The target was the bacterial RNA polymerase sigma-70 factor.

Target sequence: MGDKKSNNIHKSLRDGGTPFFEELYSDHFEKLCVYLLNFTSDKHVINDVVQDSFLYLWTHRKKILITDSIKSYLYRMAYNKLMDFFRKNTKRKDVLLSYHKTILDEVIQNENDVKEERLKKLDKCIELLPKKCKDVFYNKKIKGLKSKEVAINLNISIKTVEAHITKAYILIRRCLKQEKESIL

Starting minibinder: DDDDDEKKKIIEDMLFTAGGLQQDLIDLIEEYPDDEEIVEEAQDIISALGEIQEKLEDMLEEIEQ

Predicted starting complex, target first:
Amino acid sequence: MGDKKSNNIHKSLRDGGTPFFEELYSDHFEKLCVYLLNFTSDKHVINDVVQDSFLYLWTHRKKILITDSIKSYLYRMAYNKLMDFFRKNTKRKDVLLSYHKTILDEVIQNENDVKEERLKKLDKCIELLPKKCKDVFYNKKIKGLKSKEVAINLNISIKTVEAHITKAYILIRRCLKQEKESIL
Amino acid sequence: DDDDDEKKKIIEDMLFTAGGLQQDLIDLIEEYPDDEEIVEEAQDIISALGEIQEKLEDMLEEIEQ
Repeated sequence: MGDKKSNNIHKSLRDGGTPFFEELYSDHFEKLCVYLLNFTSDKHVINDVVQDSFLYLWTHRKKILITDSIKSYLYRMAYNKLMDFFRKNTKRKDVLLSYHKTILDEVIQNENDVKEERLKKLDKCIELLPKKCKDVFYNKKIKGLKSKEVAINLNISIKTVEAHITKAYILIRRCLKQEKESIL
Repeated sequence: DDDDDEKKKIIEDMLFTAGGLQQDLIDLIEEYPDDEEIVEEAQDIISALGEIQEKLEDMLEEIEQ
């Protein structure tokens, strides 16, 4: 039963200002990044999709109807934008995204450094993974191998491959949350 | 083909749902990390969802060809 919380979030999104949106961004940024890592390892694409998702939410905040939860809404929007990127070569649209990014930087604060810091954060967090987790993550998410192939390459069970991916996601979430908190 | 576009959207919605459920199961593991039964069962479900996602991705690839 989340209809009352959904109505409160919808009303706050419509009427809330920059401080509410900054809190929303802080609450969901790391989980959205890890969610997108499920589908791609391209950190630049992840950053662009995350930025575009929050920009869309801010720009349309007074017209958006959220019936379930802000998390579900963000995940659906980010996934759809990622799939649009895969269907279309969005690199040729970087100029348009750059304009919208400027608006988001004003809302989130930390204007010109935000993109570089997010890219550094995600890349740093992946590099900090323990060796076994990093090896599995590299084979599965960067090389694009299926879990059975990763298991063969690393001489471990499929169940162990999946456990390492889960651990990697947890560690990346924690790392991203700590990096955000240390950057004030 | 319009029919292929509709099939892709249906499969993509399933991938979205599976990915979201995996993340909810990871949330469950983080909330109860010392409950070995919950962690083991959640991980088993995450693994099964991973296999389902791989099959759905194969279906998308076949349609795109």

Every structure and change in binding described here is a computational prediction, and none was observed experimentally.

## Round 1: positions 20 and 33

The binder received leucine in place of Gly20, in its first helix, and glutamate in place of Pro33, in the following loop. The glycine had only grazed the target's Tyr35, and the proline had no lasting contact. Predicted affinity increased, and this variant became the incumbent, the best design so far. Leu20 lay against the target's Tyr75, while Glu33 formed a salt bridge with its Arg174. Either the added hydrophobic contact or the charge pair could have been responsible.

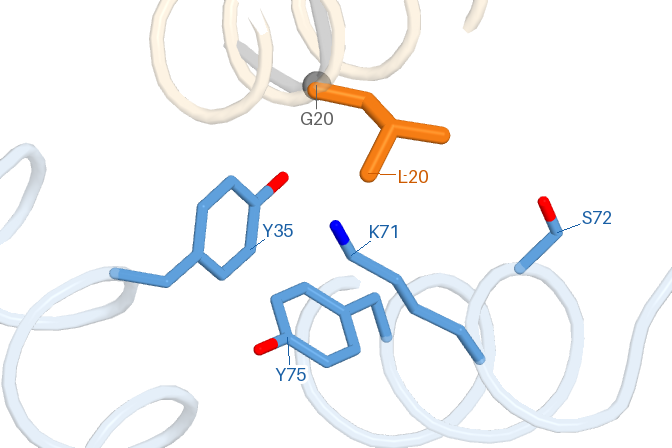
Leucine in place of Gly20 near Tyr35, Lys71, Ser72 and Tyr75, with the old side chain gray, the new one orange and target residues blue. Only one of the repeated predictions is pictured each time, with dashes for its possible hydrogen bonds; a bond that most other predictions lack is treated as absent in the text.

## Round 2: position 22

Tryptophan went in place of Gln22, a first-helix residue hydrogen-bonded to the target's Asn38. The variant underperformed in silico and was dropped. The indole touched the target's Val34, Asn38 and Tyr169, but the hydrogen bond was gone. Although the binder gained hydrogen bonds elsewhere, its Gln23 let go of Arg173 and its Ile26 of Tyr169, suggesting that the bulky ring disturbed its neighbors.

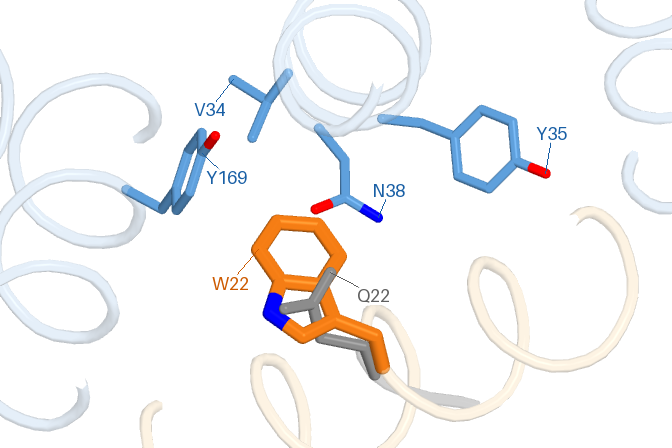
Tryptophan in place of Gln22, with the target's Val34, Tyr35, Asn38 and Tyr169.

## Round 3: position 23

Next came glycine in place of Gln23, which had rested on the target's Tyr35 and hydrogen-bonded to its Arg173. Predicted affinity was essentially unchanged, so the incumbent stayed. Glycine kept only a glancing contact with Arg173. The glutamine had apparently contributed little, perhaps because its hydrogen bond scarcely repaid the cost of shedding water.

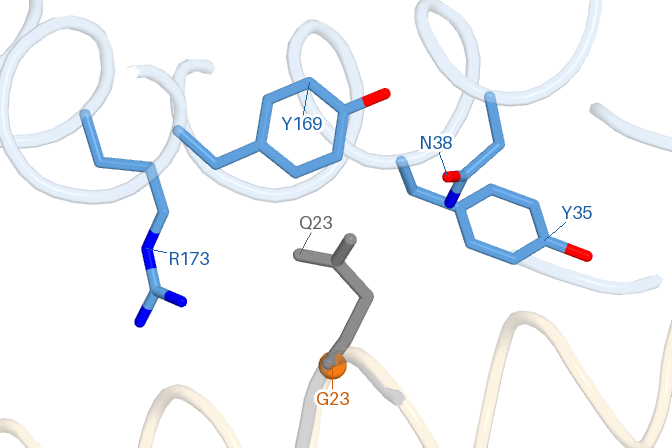
Glycine in place of Gln23, with the target's Tyr35, Asn38, Tyr169 and Arg173.

## Round 4: position 54

In the binder's second helix, threonine was tried in place of Glu54. That glutamate had formed a salt bridge with the target's Lys140, leaned on Lys146 and hydrogen-bonded to the side chain and backbone of Ser147, despite the like-charged Glu162 nearby. The variant was expected to be a weaker binder and was set aside. Threonine merely brushed Lys146, probably lacking both the reach and the charge to hold this polar network.

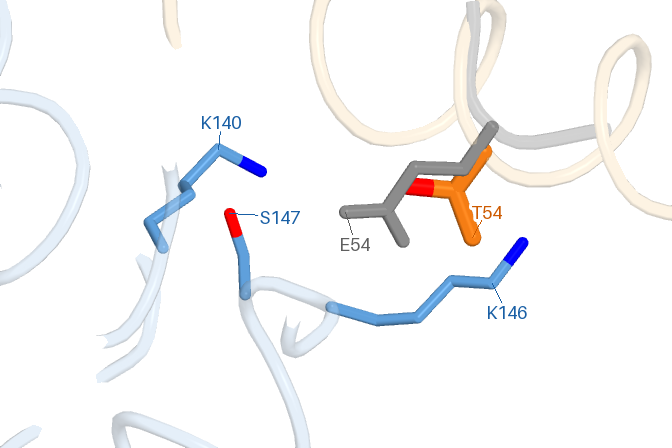
Threonine in place of Glu54, with the target's Lys140, Lys146 and Ser147.

## Round 5: positions 16 and 47

This round paired tyrosine in place of Phe16 with aspartate in place of Ser47. The phenylalanine, in the first helix, had nestled against the target's Tyr75, Arg76 and Tyr79; the serine, in the second, had touched its Glu162. Predicted affinity decreased sharply, and neither change was kept. The binder could not be placed reliably, leaving no contacts to interpret. Repulsion between Asp47 and Glu162 was plausible, as was crowding by the new hydroxyl.

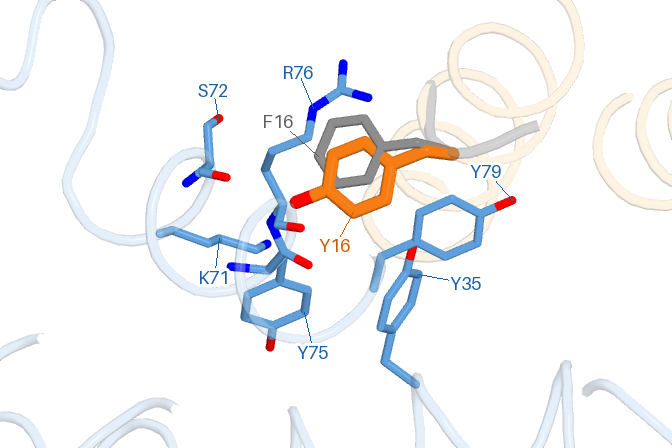
Tyrosine in place of Phe16, overlaid on the incumbent's pose, with the target's Tyr35, Lys71, Ser72, Tyr75, Arg76 and Tyr79.

## Round 6: positions 26 and 54

Proline in place of Ile26 was combined with threonine in place of Glu54. The isoleucine had sat against the target's Tyr169 and Ile170, and the glutamate had engaged its Lys140, Lys146 and Ser147. The pair underperformed badly in silico and was discarded. No trustworthy binding mode emerged. Since threonine alone had cost less, the proline probably added damage by distorting the first helix and removing hydrophobic contact.

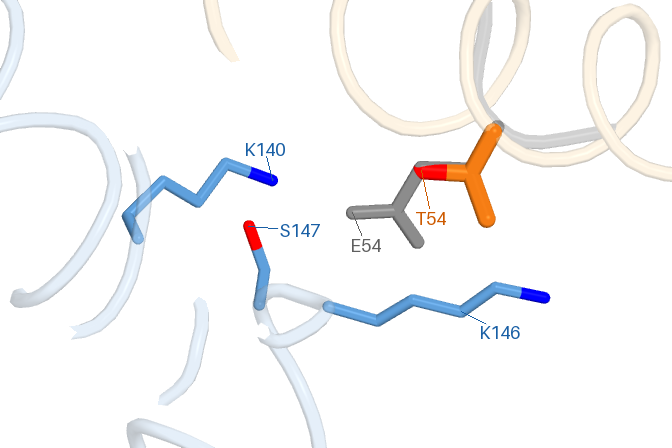
Threonine in place of Glu54, overlaid on the incumbent's pose, with the target's Lys140, Lys146 and Ser147.

## Round 7: position 23

The change was phenylalanine in place of Gln23, whose target partners had been Tyr35 and Arg173. This design was expected to be a stronger binder and became the incumbent. The ring settled among the target's Val34, Tyr35, Asn38 and Tyr169. Covering that largely hydrophobic patch seemed to outweigh losing the hydrogen bond to Arg173 and the one from the binder's Gln22 to Asn38. Glutamine had presumably left the patch underused, which would explain why glycine had done as well.

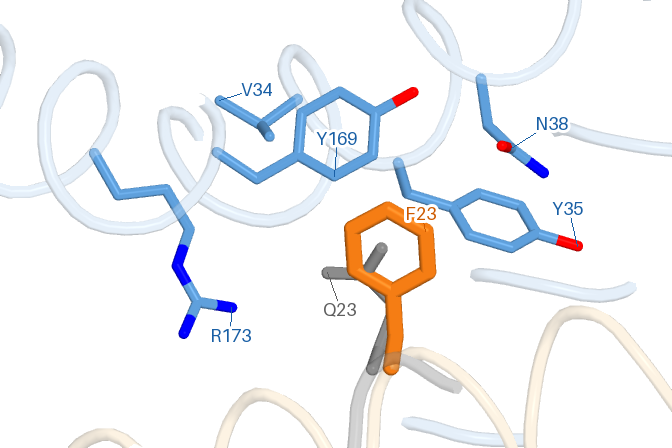
Phenylalanine in place of Gln23, with the target's Val34, Tyr35, Asn38, Tyr169 and Arg173.

## Round 8: positions 16 and 23

Tyrosine in place of Phe16 came with methionine in place of Phe23. On the target, the first ring had touched Tyr75, Arg76 and Tyr79, and the second Val34, Tyr35, Asn38 and Tyr169. Predicted affinity decreased, and both phenylalanines stayed.

Tyr16 kept the old contacts, added Tyr35 and hydrogen-bonded to the backbone of Ser72. Met23 lost Asn38, which the binder's Gln22 regained. The contacts did not clearly explain the decline, though a flexible methionine may have filled the patch less well. Tyrosine could evidently be accommodated, casting more suspicion on Asp47 in round 5.

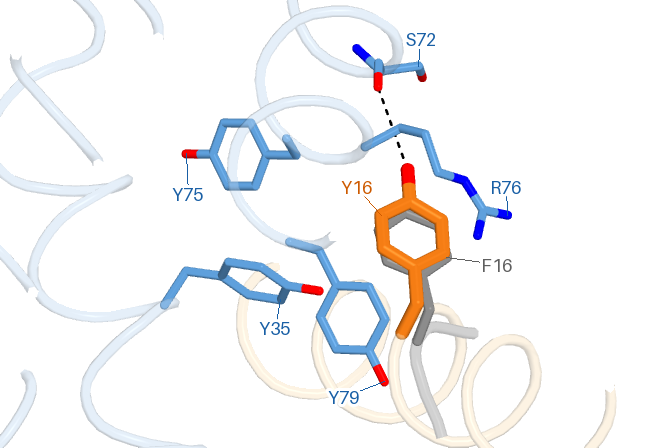
Tyrosine in place of Phe16, with the target's Tyr35, Ser72, Tyr75, Arg76 and Tyr79.

## Round 9: position 50

Alanine was put in place of Gly50, a second-helix residue that had hardly reached the target's Glu162. The variant outperformed the incumbent in silico and replaced it. The methyl group rested on Glu162, while the binder's Gln43 fitted against Thr166 and its Gln22 again hydrogen-bonded to Asn38. Alanine probably filled a small gap, and may also have steadied the helix.

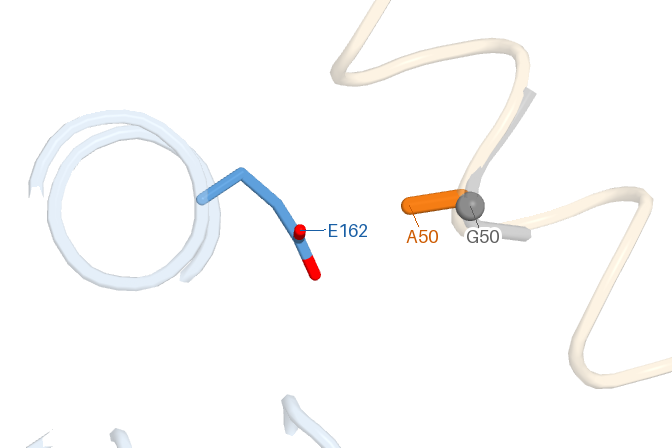
Alanine in place of Gly50, with the target's Glu162.

## Round 10: positions 23 and 54

Here the binder carried methionine in place of Phe23 and aspartate in place of Glu54. The ring had by now contacted the target's Val34, Tyr35, Asn38, Tyr75 and Tyr169, and the glutamate its Lys140, Lys146 and Ser147. A weaker binder was expected, so the incumbent stood. Met23 reached only the tyrosines, and Asp54 only Lys146. Aspartate kept the charge but seemed too short for Lys140 and Ser147, although the blame could not be divided between the changes.

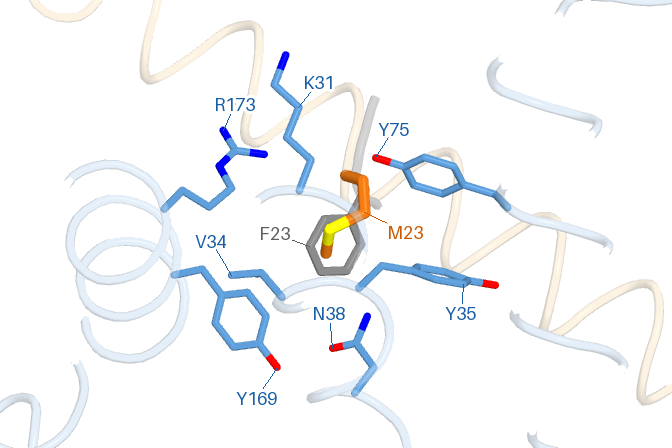
Methionine in place of Phe23, with the target's Lys31, Val34, Tyr35, Asn38, Tyr75, Tyr169 and Arg173.

## Round 11: positions 29 and 54

Methionine in place of Ile29 accompanied lysine in place of Glu54. The first-helix isoleucine had skimmed the target's Thr166 and Ile170, while the glutamate had held its network around Lys140. This combination underperformed in silico and was not kept. Met29 made fuller contact with both partners, but Lys54 found no stable partner. The binder's Asp58 also lost its salt bridge to Lys146, and its Gln43 a hydrogen bond to the Glu162 backbone. The charge reversal was the likelier cause.

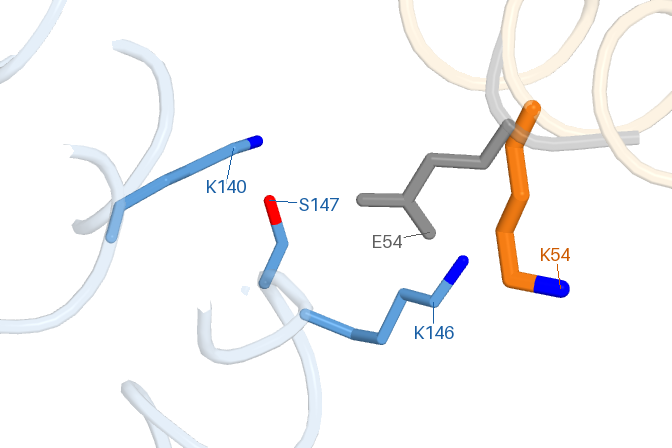
Lysine in place of Glu54, with the target's Lys140, Lys146 and Ser147.

## Round 12: position 22

Lysine was introduced in place of Gln22, the hydrogen-bond partner of the target's Asn38. It performed on a par with the incumbent in silico and was not adopted. Lysine preserved that bond, and the binder's Gln53 also hydrogen-bonded to Asn38, with no evident benefit. A slender polar side chain apparently suited this position better than tryptophan had.

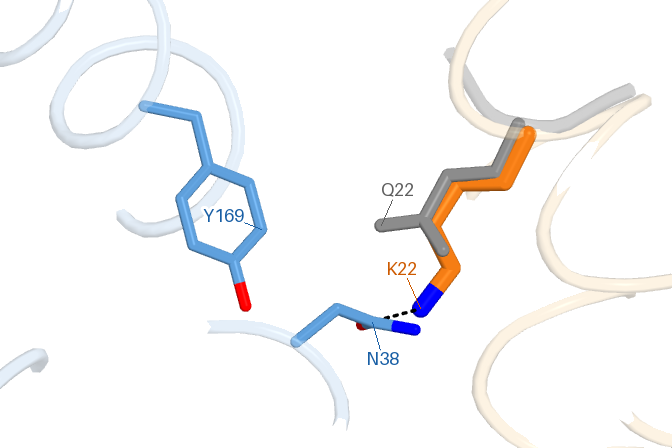
Lysine in place of Gln22, with the target's Asn38 and Tyr169.

## Round 13: position 44

Glutamine went in place of Asp44, which had formed a salt bridge from the second helix to the target's Lys159. Predicted affinity held roughly level, and the incumbent remained. Gln44 made no persistent contact, so the bridge had seemingly been worth little, as is common for charge pairs that compete with water.

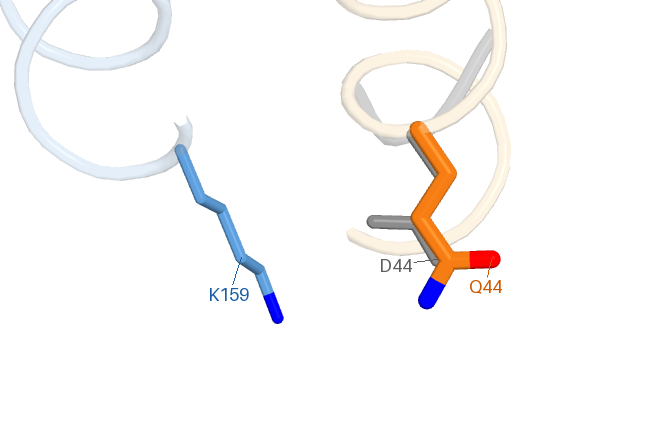
Glutamine in place of Asp44, with the target's Lys159.

## Round 14: position 54

Lysine in place of Glu54 was now tested alone, removing the carboxylate that had engaged the target's Lys140 and Ser147 beside Lys146. Predicted affinity decreased, and glutamate was retained. Lys54 sat near the like-charged Lys146, which again lost its salt bridge with the binder's Asp58. Lost bonds and added repulsion probably both mattered, and this change could have accounted for round 11 without the methionine.

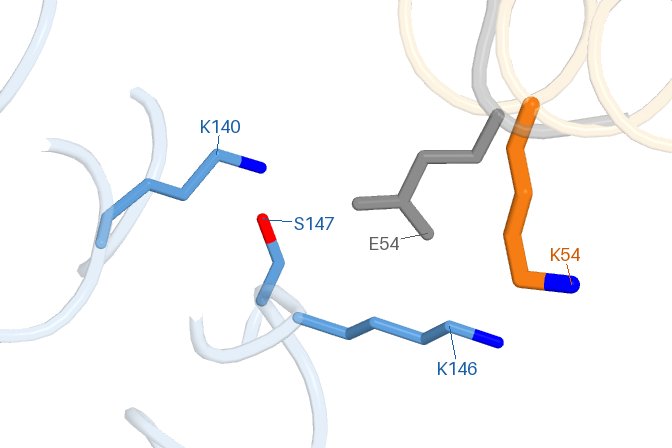
Lysine in place of Glu54, with the target's Lys140, Lys146 and Ser147.

## Round 15: position 16

The binder took arginine in place of Phe16, the ring lying against the target's Tyr75, Arg76 and Tyr79. It was expected to be a much weaker binder and went no further. Its position on the target was too uncertain to read contacts from. Unlike tyrosine, arginine gave up the aromatic ring, and it would presumably have brought a positive charge close to Arg76.

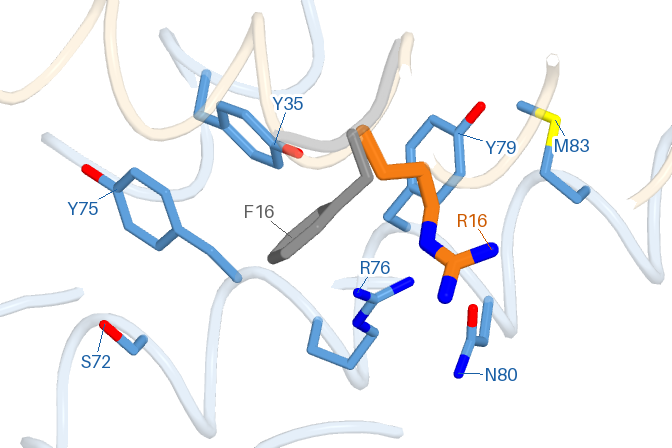
Arginine in place of Phe16, overlaid on the incumbent's pose, with the target's Tyr35, Ser72, Tyr75, Arg76, Tyr79, Asn80 and Met83.

## Round 16: position 27

Arginine was placed in the first helix in place of Asp27, which had formed salt bridges with the target's Lys71 and Arg173. The variant underperformed by a wide margin in silico, leaving the incumbent intact. Both bridges vanished, and Arg27 lay near the positive Lys71. Turning attraction into repulsion most likely caused the fall, which scattered new contacts elsewhere did not offset.

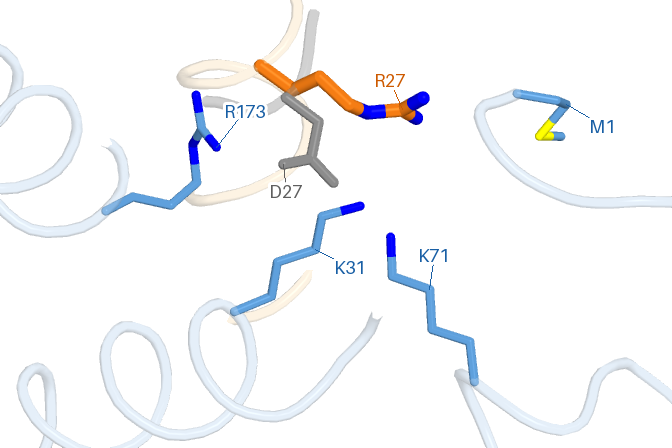
Arginine in place of Asp27, with the target's Met1, Lys31, Lys71 and Arg173.

## Round 17: position 43

This round put lysine in place of Gln43, a second-helix residue that had fitted against the target's Ala163 and Thr166 and hydrogen-bonded to Thr166 and the Glu162 backbone. Predicted affinity decreased, so glutamine stayed. Lysine found no lasting contact, even with an acidic residue nearby. The site appeared to need the amide, which can both donate and accept hydrogen bonds.

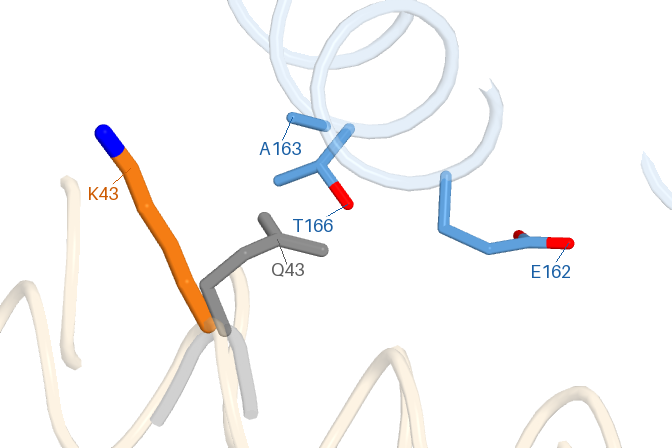
Lysine in place of Gln43, with the target's Glu162, Ala163 and Thr166.

## Round 18: position 53

Serine was tried in place of Gln53, which had only just reached the target's Asn38 from the second helix. The variant was expected to bind about equally well and was not taken up. Serine made no regular contact, and the binder's Gln22 lost its hydrogen bond to Asn38, suggesting that neither interaction was essential.

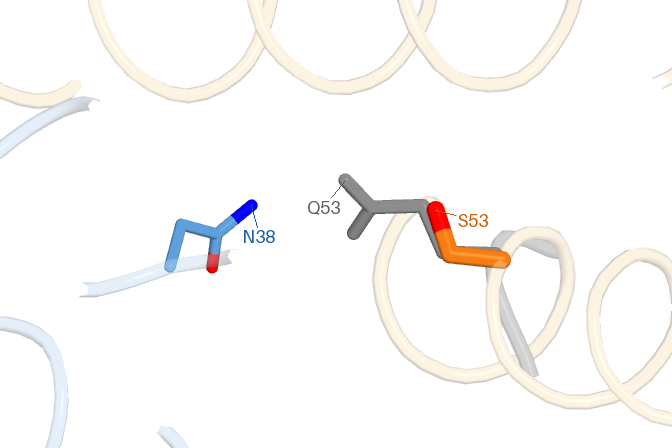
Serine in place of Gln53, with the target's Asn38.

## What the predictions favored

The best design overall came from round 9 and carried Leu20, Phe23, Glu33 and Ala50. Its modelled interface was confident, and its predicted affinity was far higher than at the start.

Final minibinder: DDDDDEKKKIIEDMLFTAGLLQFDLIDLIEEYEDDEEIVEEAQDIISALAEIQEKLEDMLEEIEQ

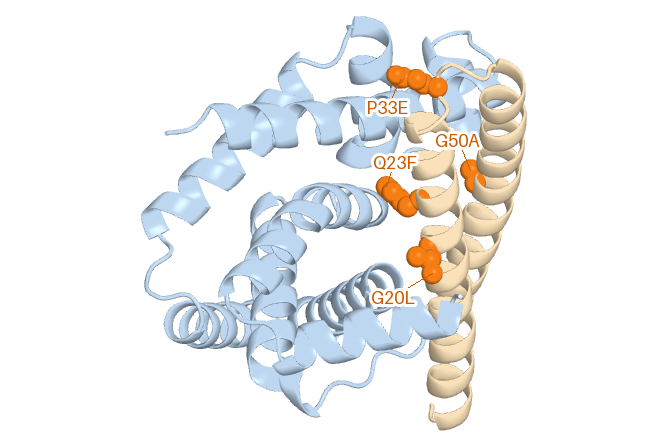
The final complex, with the target pale blue, the binder pale orange and side chains that differ from the start as orange spheres.

The predictions favored hydrophobic side chains along the binder's first helix, above all Phe16 against the target's Tyr75, Arg76 and Tyr79, and Phe23 against Val34, Tyr35 and Tyr169. Leu20 and Ile26 extended that surface, although neither was tested alone.

They also favored acids facing the target's basic residues, especially Asp27 at Lys71 and Arg173, and the long Glu54 at Lys140 and Ser147. Glu33 paired with Arg174, but its separate value was unknown, as was that of the salt bridges from the binder's Glu12, Asp13, Asp24, Glu30 and Asp58. In the second helix, the preferred residues were an amide at 43 and a small alanine at 50. Positions 44 and 53 tolerated the polar changes tried, as did 22.

The predictions argued against positive charge at binder positions 16, 27, 43 and 54, tryptophan at 22 and a short side chain at 54. Proline at 26, aspartate at 47 and methionine at 23 also looked best avoided, though each was seen only alongside another change.